# Minibinder substitutions against a DUF7673 domain-containing protein

The target is a DUF7673 domain-containing protein from Pseudomonadota, or possibly one domain of it. Its site consists of one face of a helix and a neighbouring stretch of helix and loop.

Target sequence: MNSAQHIDTEHDGYRARSSVATAQGAQAFTRLLRLAETRDSGQTVRVVRFLAATYNAQAFPLDPFELRAVDVAISDDMLLCLDALRWGQADLHTLVPDGDRRLQAVIARWGLRWPEGG

Starting design, a 93-residue minibinder: GEEDRQELINVLKTAIGAMEILTDELRAELVEKIKEALDAGMSNDEIKEYFAKFGQEVGKGIEDPDKREEVITAIAIAASLVVAKAEEIAAAN

Computed backbone of the complex, before any changes:
């Protein structure tokens, strides 16, 4: 077996994993975004913080302990989003219909402030 | 080329296969839709619009508003992933 053929097969496997994770992460992002748009509970603000972190972690740092402070179904979706993000194939808000505007709206509704610059 | 076309079809198949909200019948229809769009020479924007319009038609048959939104969005996400791959291929050439 030559090295070039082995490397190509391994990269194809990573591409498939990346595509599956990205598709599932975009669906999870959509569920969390709808939760943020329609709910008004203490868990909702944690979801909004998480979504903001997927958009701009410098402005809205992720606190990983938030994963323990929400229902399991919500934290499962947060993990799917993180799995998609680690592959870097796309920003999740760009894959979801109207995602940028909807995300900005929930950030504003919950009073999260955009810091000046970085 | 034909290899690029098949790669885009495979990206769609992988994406919709990962989306459990979609039925097998709808997945088969989406595969035919991407083949038609590519054979027609649709631009990336046209592919997104084509899938968005199809998603709205599928959604008309779904009574549960939450399920309707999820299915419509899944179809749109699939198109976005194909377009992202097409942009990657174009940048490499």
């Amino acid at each position: 077996m030559n090295s070039a053929q082995h490397i190509d097969t391994e990269h194809d496997g990573y591409r498939a994993r990346s595509s599956v994770a990205t598709a599932q992460g975009a669906q999870a992002f959509t569920r969390l975004l709808r939760l943020a748009e329609t709910r008004d509970s203490g868990q909702t603000v944690r979801v909004v913080r998480f979504l903001a972190a997927t958009y701009n972690a410098q402005a809205f740092p992720l606190d990983p302990f938030e994963l323990r402070a929400v229902d399991v179904a919500i934290s499962d979706d947060m993990l799917l989003c993180l799995d998609a993000l680690r592959w870097g194939q796309a920003d999740l808000h760009t894959l979801v219909p109207d995602g940028d505007r909807r995300l900005q709206a929930v950030i504003a509704r919950w009073g999260l402030r955009w810091p000046e610059g970085g | 080329g034909e290899e690029d076309r098949q790669e885009l079809i495979n990206v769609l198949k992988t994406a919709i296969g990962a989306m459990e909200i979609l039925t097998d019948e709808l997945r088969a229809e989406l595969v035919e839709k991407i083949k038609e769009a590519l054979d027609a020479g649709m631009s990336n924007d046209e592919i997104k619009e084509y899938f968005a319009k199809f998603g709205q038609e599928v959604g008309k048959g779904i009574e549960d508003p939450d399920k309707r939104e999820e299915v419509i969005t899944a179809i749109a996400i699939a198109a976005s992933l194909v377009v992202a791959k097409a942009e990657e291929i174009a940048a490499a050439n």

The binder meets the site mainly through helix 4, with hydrophobic side chains at the centre and acidic ones paired with target arginines at either end. Helix 1 and the loop after it also touch the target. All structures and outcomes here are computed predictions, not measurements. Each trial makes one substitution in the best binder so far, called the current lead.

1. The methionine 19 to phenylalanine variant is predicted to bind about as strongly as the starting design. Binder Met19, in the loop after helix 1, rests against target Gln27. The ring keeps that contact and also reaches target Ala23, without evident benefit, so methionine stays.

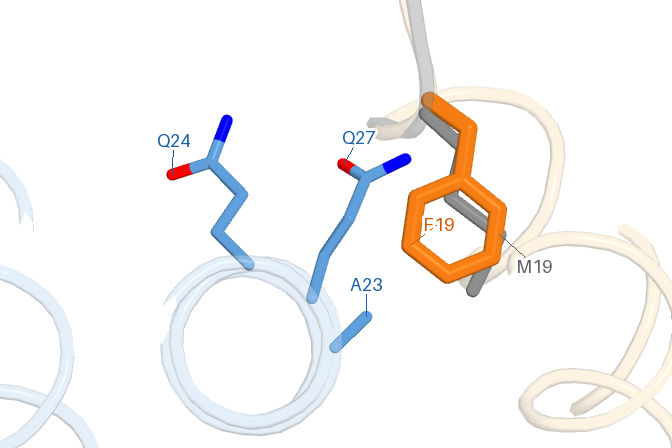
Methionine 19 to phenylalanine, with the old side chain in gray, the new one in orange and target Ala23, Gln24 and Gln27 in blue. Here and below, any dashes link polar atoms that lie close in one sampled model; the description keeps to bonds found in a majority of the models.

2. In terms of predicted binding, alanine 76 to leucine is neither a gain nor a loss. Either side chain lies against target Pro97 from helix 4, and binder Glu69 gains a salt bridge to target Arg34. A methyl group appears sufficient here, and alanine is kept.

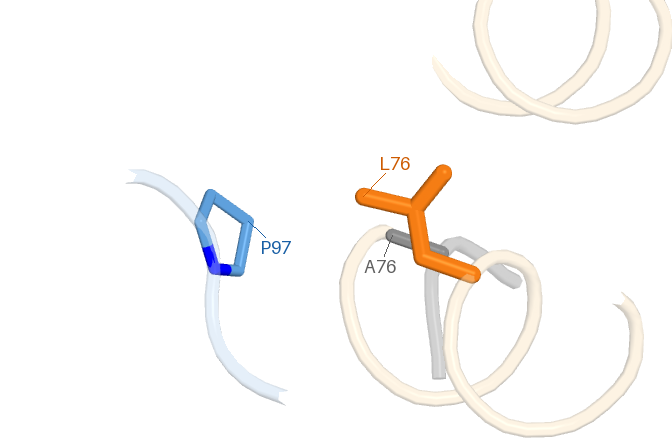
Alanine 76 to leucine, beside target Pro97.

3. With leucine 81 changed to isoleucine, the binder is predicted to outperform the current lead by a wide margin. Both residues sit on helix 4 against target Thr22, Ala23 and Leu95. Binder Asp66 and Glu70 lose their salt bridges to target Arg34 and Arg31, respectively, so the contacts offer no obvious explanation. Isoleucine branches closer to the backbone and may fit this patch more snugly. The variant becomes the current lead.

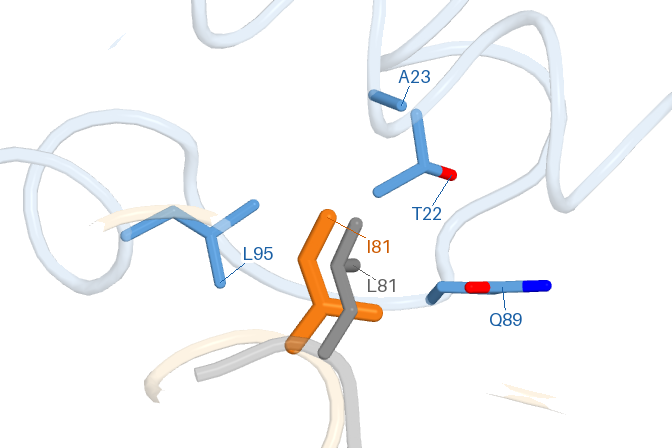
Leucine 81 to isoleucine, with target Thr22, Ala23, Gln89 and Leu95.

4. With isoleucine 77 to tyrosine in place, predicted binding falls sharply. Binder Ile77, in the middle of helix 4, presses against target Ala26 and Gln27. The tyrosine variant cannot be placed reliably on the target, so its contacts are unknown. The ring may simply be too large for the space.

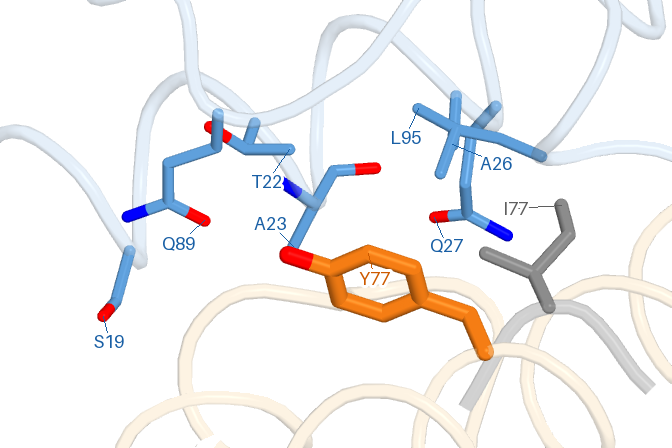
Isoleucine 77 to tyrosine, with target residues including Ala23, Ala26, Gln27 and Leu95.

5. It would seem that alanine 18 to tyrosine leaves predicted affinity much lower. This helix 1 position touches target Val20 before and after, so a change of partner does not explain the drop. Possibly the two helices lie too close to accommodate a ring comfortably.

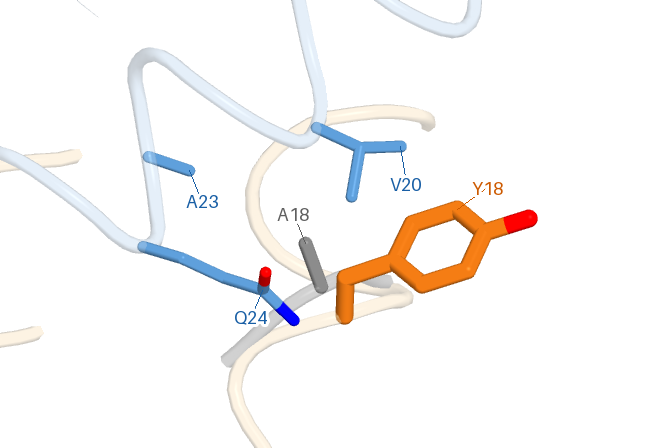
Alanine 18 to tyrosine, with target Val20, Ala23 and Gln24.

6. If alanine 18 to phenylalanine is tested, it is expected to come out far behind the current lead. Target Val20 is again the partner for both old and new residues. Phenylalanine lacks tyrosine's hydroxyl and still fares badly, which suggests that their shared bulk is the problem. The binder keeps Ala18.

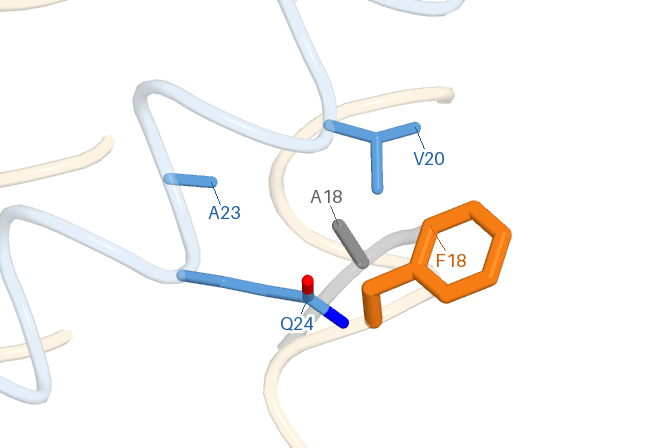
Alanine 18 to phenylalanine, with target Val20, Ala23 and Gln24.

7. The glutamate 88 to lysine variant is predicted to bind more strongly than the current lead. Binder Glu88, on helix 4, pairs with target Arg15 in the starting design but has no lasting partner in the current lead. Lysine lies along target Gln89 and hydrogen-bonds to the backbone of target Gly88. The gain plausibly arises because its amino group can donate a hydrogen bond to a backbone carbonyl, which a carboxylate cannot. Binder Lys88 is carried forward with Ile81.

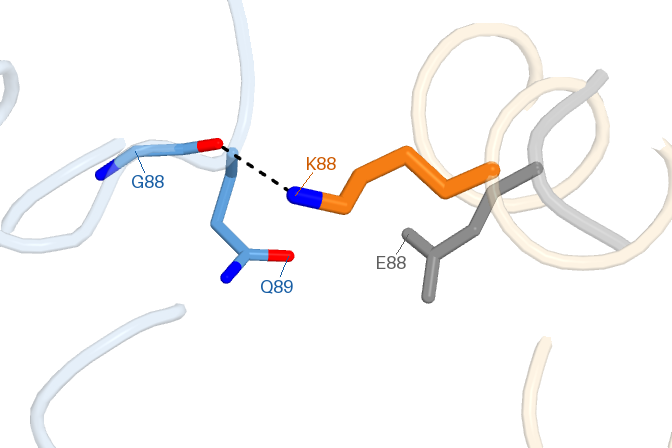
Glutamate 88 to lysine, beside target Gly88 and Gln89.

8. For modelled binding, glutamate 7 to aspartate is neither a step forward nor a step back. Both acids form a salt bridge from helix 1 to target Arg15, so the pairing seems to tolerate a shorter side chain. Glutamate stays.

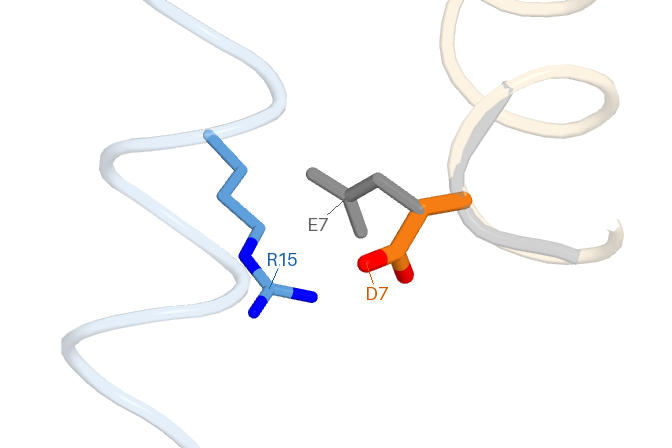
Glutamate 7 to aspartate, beside target Arg15.

9. With methionine 19 changed to serine, the binder is predicted to underperform the current lead. Serine only grazes target Gln27, where methionine makes fuller contact. Elsewhere, binder Thr14 meets target Val20, and binder Lys85 comes near the similarly charged target Arg15. The lost packing, perhaps with that repulsion, may account for the decline.

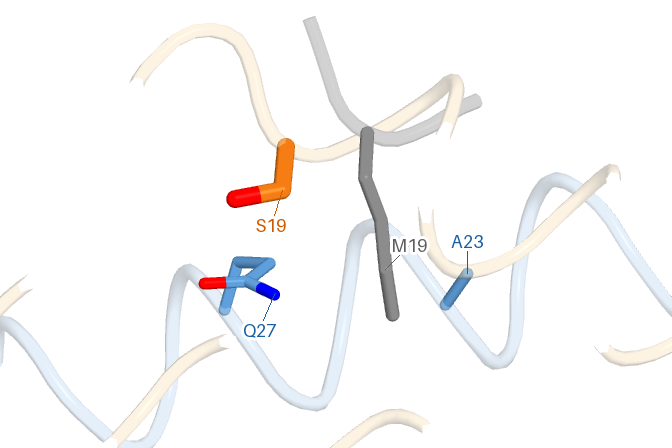
Methionine 19 to serine, with target Ala23 and Gln27.

10. With methionine 19 to isoleucine in place, computed binding stays level. Like phenylalanine, isoleucine keeps the contact with target Gln27 and adds one with target Ala23. The position appears to accept sizeable hydrophobic side chains of various shapes better than small, polar serine. The current lead is unchanged.

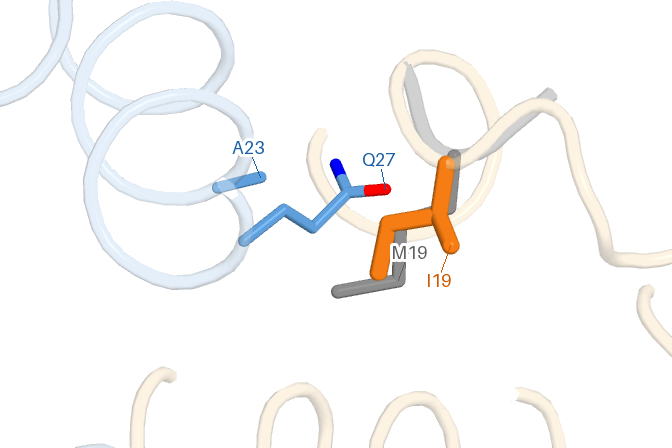
Methionine 19 to isoleucine, with target Ala23 and Gln27.

11. Serine 80 to isoleucine appears to leave predicted affinity lower. Binder Ser80, on helix 4, touches target Leu95, and isoleucine extends this to target Val96 and Pro97. However, binder Thr73 loses target Pro97, and binder Ile81 loses target Thr22 and Leu95. The larger residue may prop the helix away from the surface at its neighbours' expense.

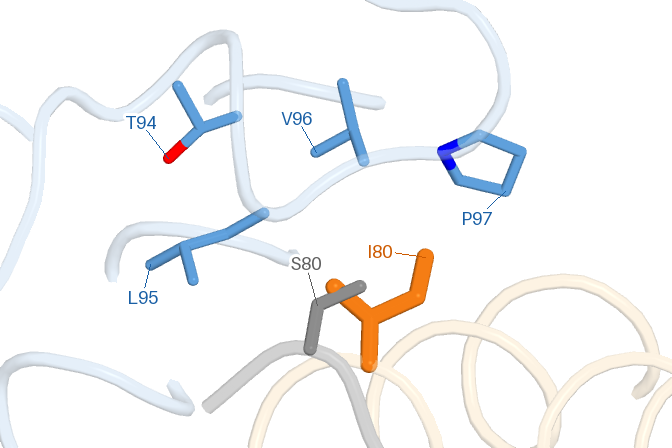
Serine 80 to isoleucine, with target Thr94, Leu95, Val96 and Pro97.

12. If tested, alanine 15 to phenylalanine is expected to finish far behind the current lead. Binder Ala15, on helix 1, only brushes target Ser19 and Ala23. The ring presses on both and on target Thr22, while binder Ile81 loses that threonine and binder Lys88 no longer lies along target Gln89. The ring probably competes for space that helix 4 already uses well.

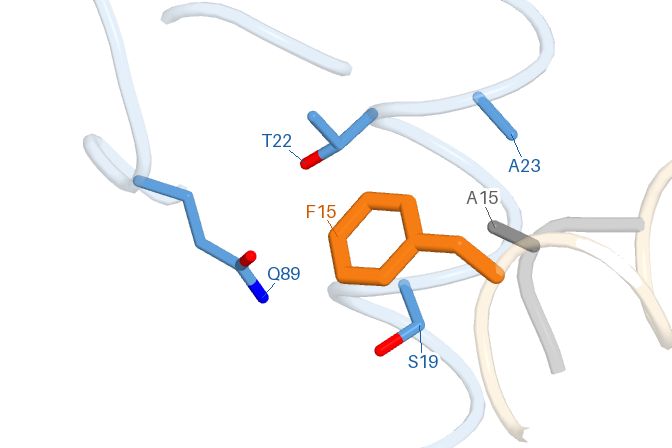
Alanine 15 to phenylalanine, with target Ser19, Thr22, Ala23 and Gln89.

13. The isoleucine 77 to serine variant is predicted to bind far less strongly than the current lead. The isoleucine nestles among target Ala26, Gln27 and Val96. Serine gives up that packing for a hydrogen bond to the backbone of target Leu95, apparently poor compensation for buried hydrophobic surface at the centre of the interface.

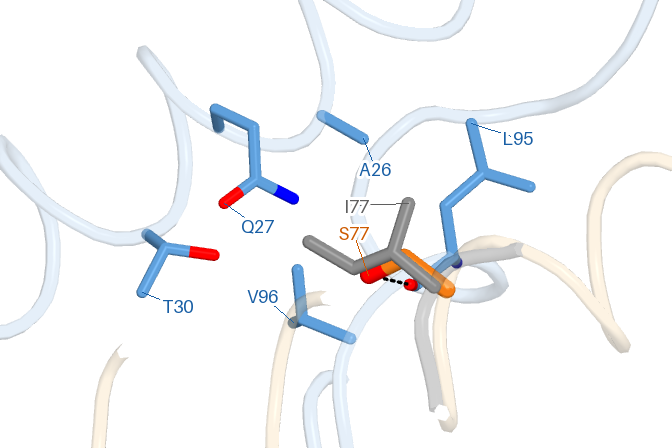
Isoleucine 77 to serine, with target Ala26, Gln27, Thr30, Leu95 and Val96.

14. In terms of predicted binding, glutamate 7 to tyrosine is a step backward. The salt bridge to target Arg15 gives way to a glancing contact. Binder Lys88 also loses its hydrogen bond to target Gly88, although binder Lys85 gains one to target Gln89. Since aspartate is tolerated at position 7, the missing negative charge is a likely contributor.

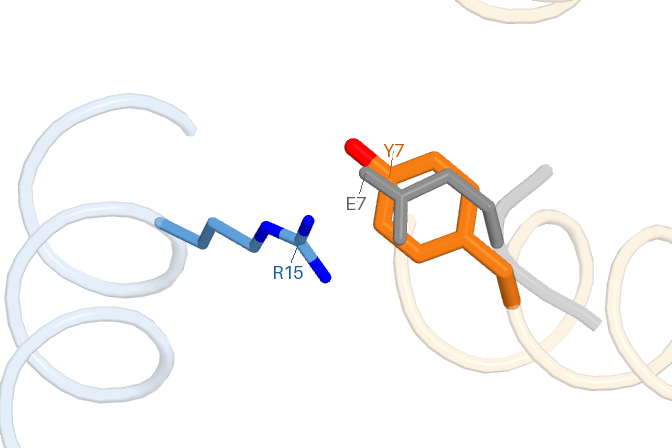
Glutamate 7 to tyrosine, beside target Arg15.

15. With isoleucine 47 changed to leucine, the binder is predicted to perform like the current lead. Neither residue makes a persistent target contact from this helix 3 position, so a swap between similar side chains probably leaves the interface undisturbed. Isoleucine is kept.

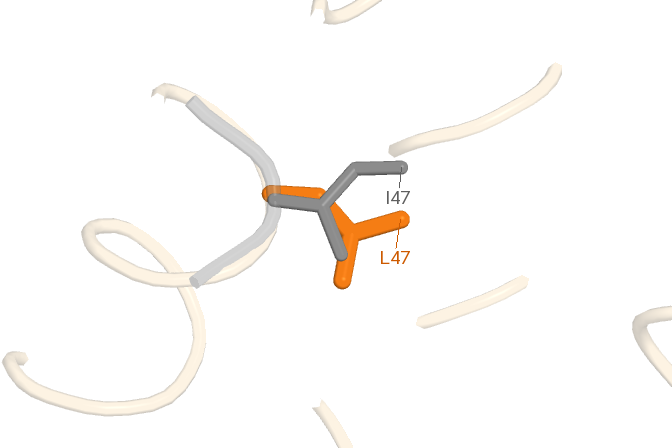
Isoleucine 47 to leucine, with no target residue near enough to draw.

16. With isoleucine 77 to leucine in place, modelled binding falls. Leucine touches the same target residues, Ala26, Gln27 and Val96. Nearby, binder Thr73 loses target Pro97, and binder Ser80 gains a hydrogen bond to the backbone of target Leu95. Alongside tyrosine and serine, this suggests that position 77 depends on shape as well as size and hydrophobicity.

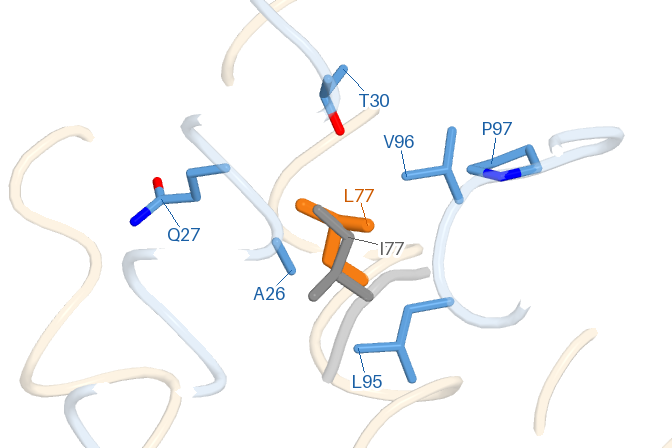
Isoleucine 77 to leucine, with target residues including Ala26, Gln27 and Val96.

17. It would seem that alanine 74 to aspartate leaves predicted affinity higher. Binder Ala74, on helix 4, has no consistent target partner. Aspartate rests against target Gln27 and hydrogen-bonds to it, while binder Met19 loses its contact with that residue. A carboxylate is a good acceptor for a glutamine amide, which may explain the gain. Binder Asp74 joins Ile81 and Lys88 in the current lead.

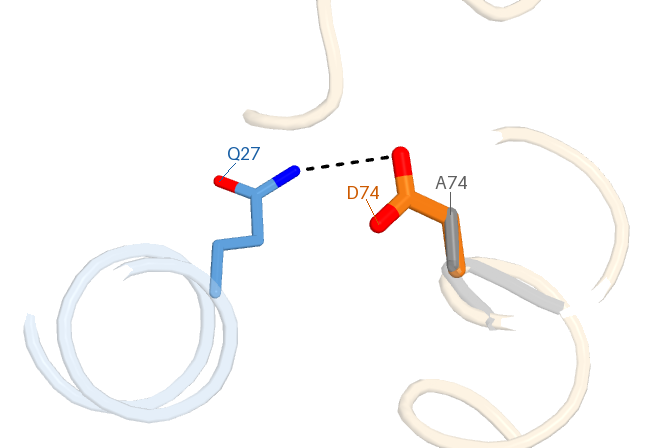
Alanine 74 to aspartate, beside target Gln27.

18. If glutamate 69 to arginine is tested, it is expected to come out level with the current lead. Binder Glu69, early in helix 4, forms a salt bridge with target Arg34. Arginine instead lies against that residue, bringing like charges together. Packing may offset the repulsion, or water may screen charges at this edge of the interface. Glutamate stays.

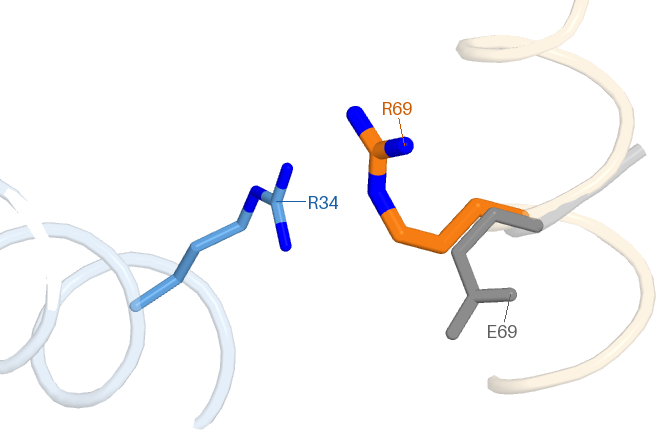
Glutamate 69 to arginine, beside target Arg34.

19. The serine 80 to alanine variant is predicted to bind about as strongly as the current lead. Both residues touch target Leu95. Given the decline with isoleucine, small size seems to matter more here than the hydroxyl. Serine is retained.

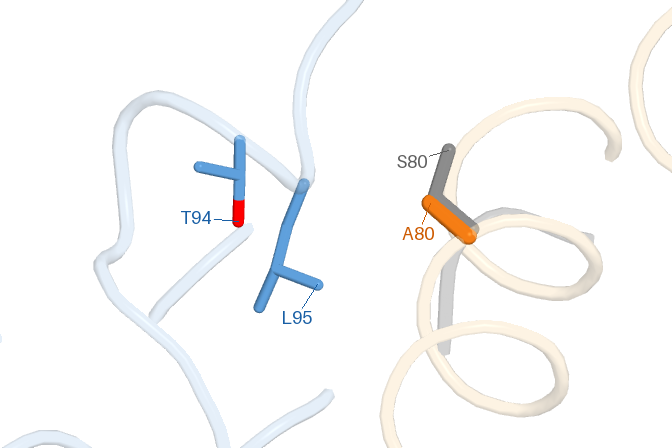
Serine 80 to alanine, with target Thr94 and Leu95.

The best design overall is that of trial 17, which combines leucine 81 to isoleucine, glutamate 88 to lysine and alanine 74 to aspartate. It is predicted to bind far better than the starting design, and its interface is modelled with confidence.

Final sequence: GEEDRQELINVLKTAIGAMEILTDELRAELVEKIKEALDAGMSNDEIKEYFAKFGQEVGKGIEDPDKREEVITDIAIAASIVVAKAEKIAAAN

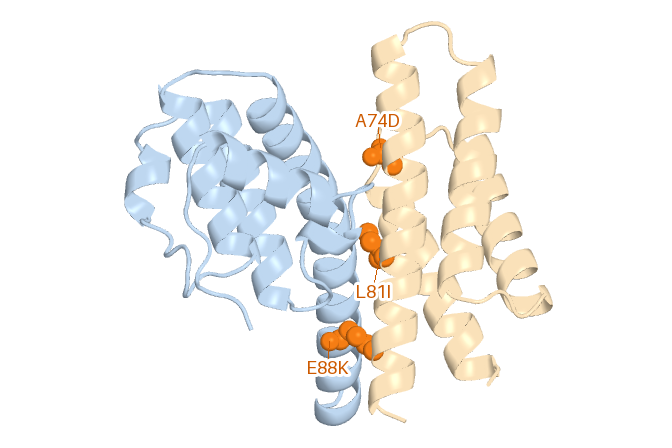
The whole final complex, with the target in pale blue, the binder in pale orange and the side chains that differ from the start as orange spheres.

Against this target, the predictions favor a binder whose helix 4 carries a closely fitted hydrophobic centre: Ile77 against target Ala26, Gln27 and Val96, and Ile81 against target Thr22, Ala23 and Leu95. Isoleucine is preferred to leucine at both positions. On either side, they favor hydrogen-bonding residues, with binder Asp74 meeting target Gln27 and binder Lys88 reaching the backbone of target Gly88. An acid suits binder position 7, near target Arg15, and a sizeable hydrophobic residue suits binder position 19, at least before Asp74 is added. Binder positions 69 and 76 tolerate the replacements tried.

The predictions also favor keeping the binder small where the surfaces appear to lie close, with alanine at 15 and 18 and serine or alanine at 80. The changes to avoid are aromatic rings at 15, 18 or 77, added bulk at 80, serine at 19 or 77, and tyrosine in place of the acid at 7.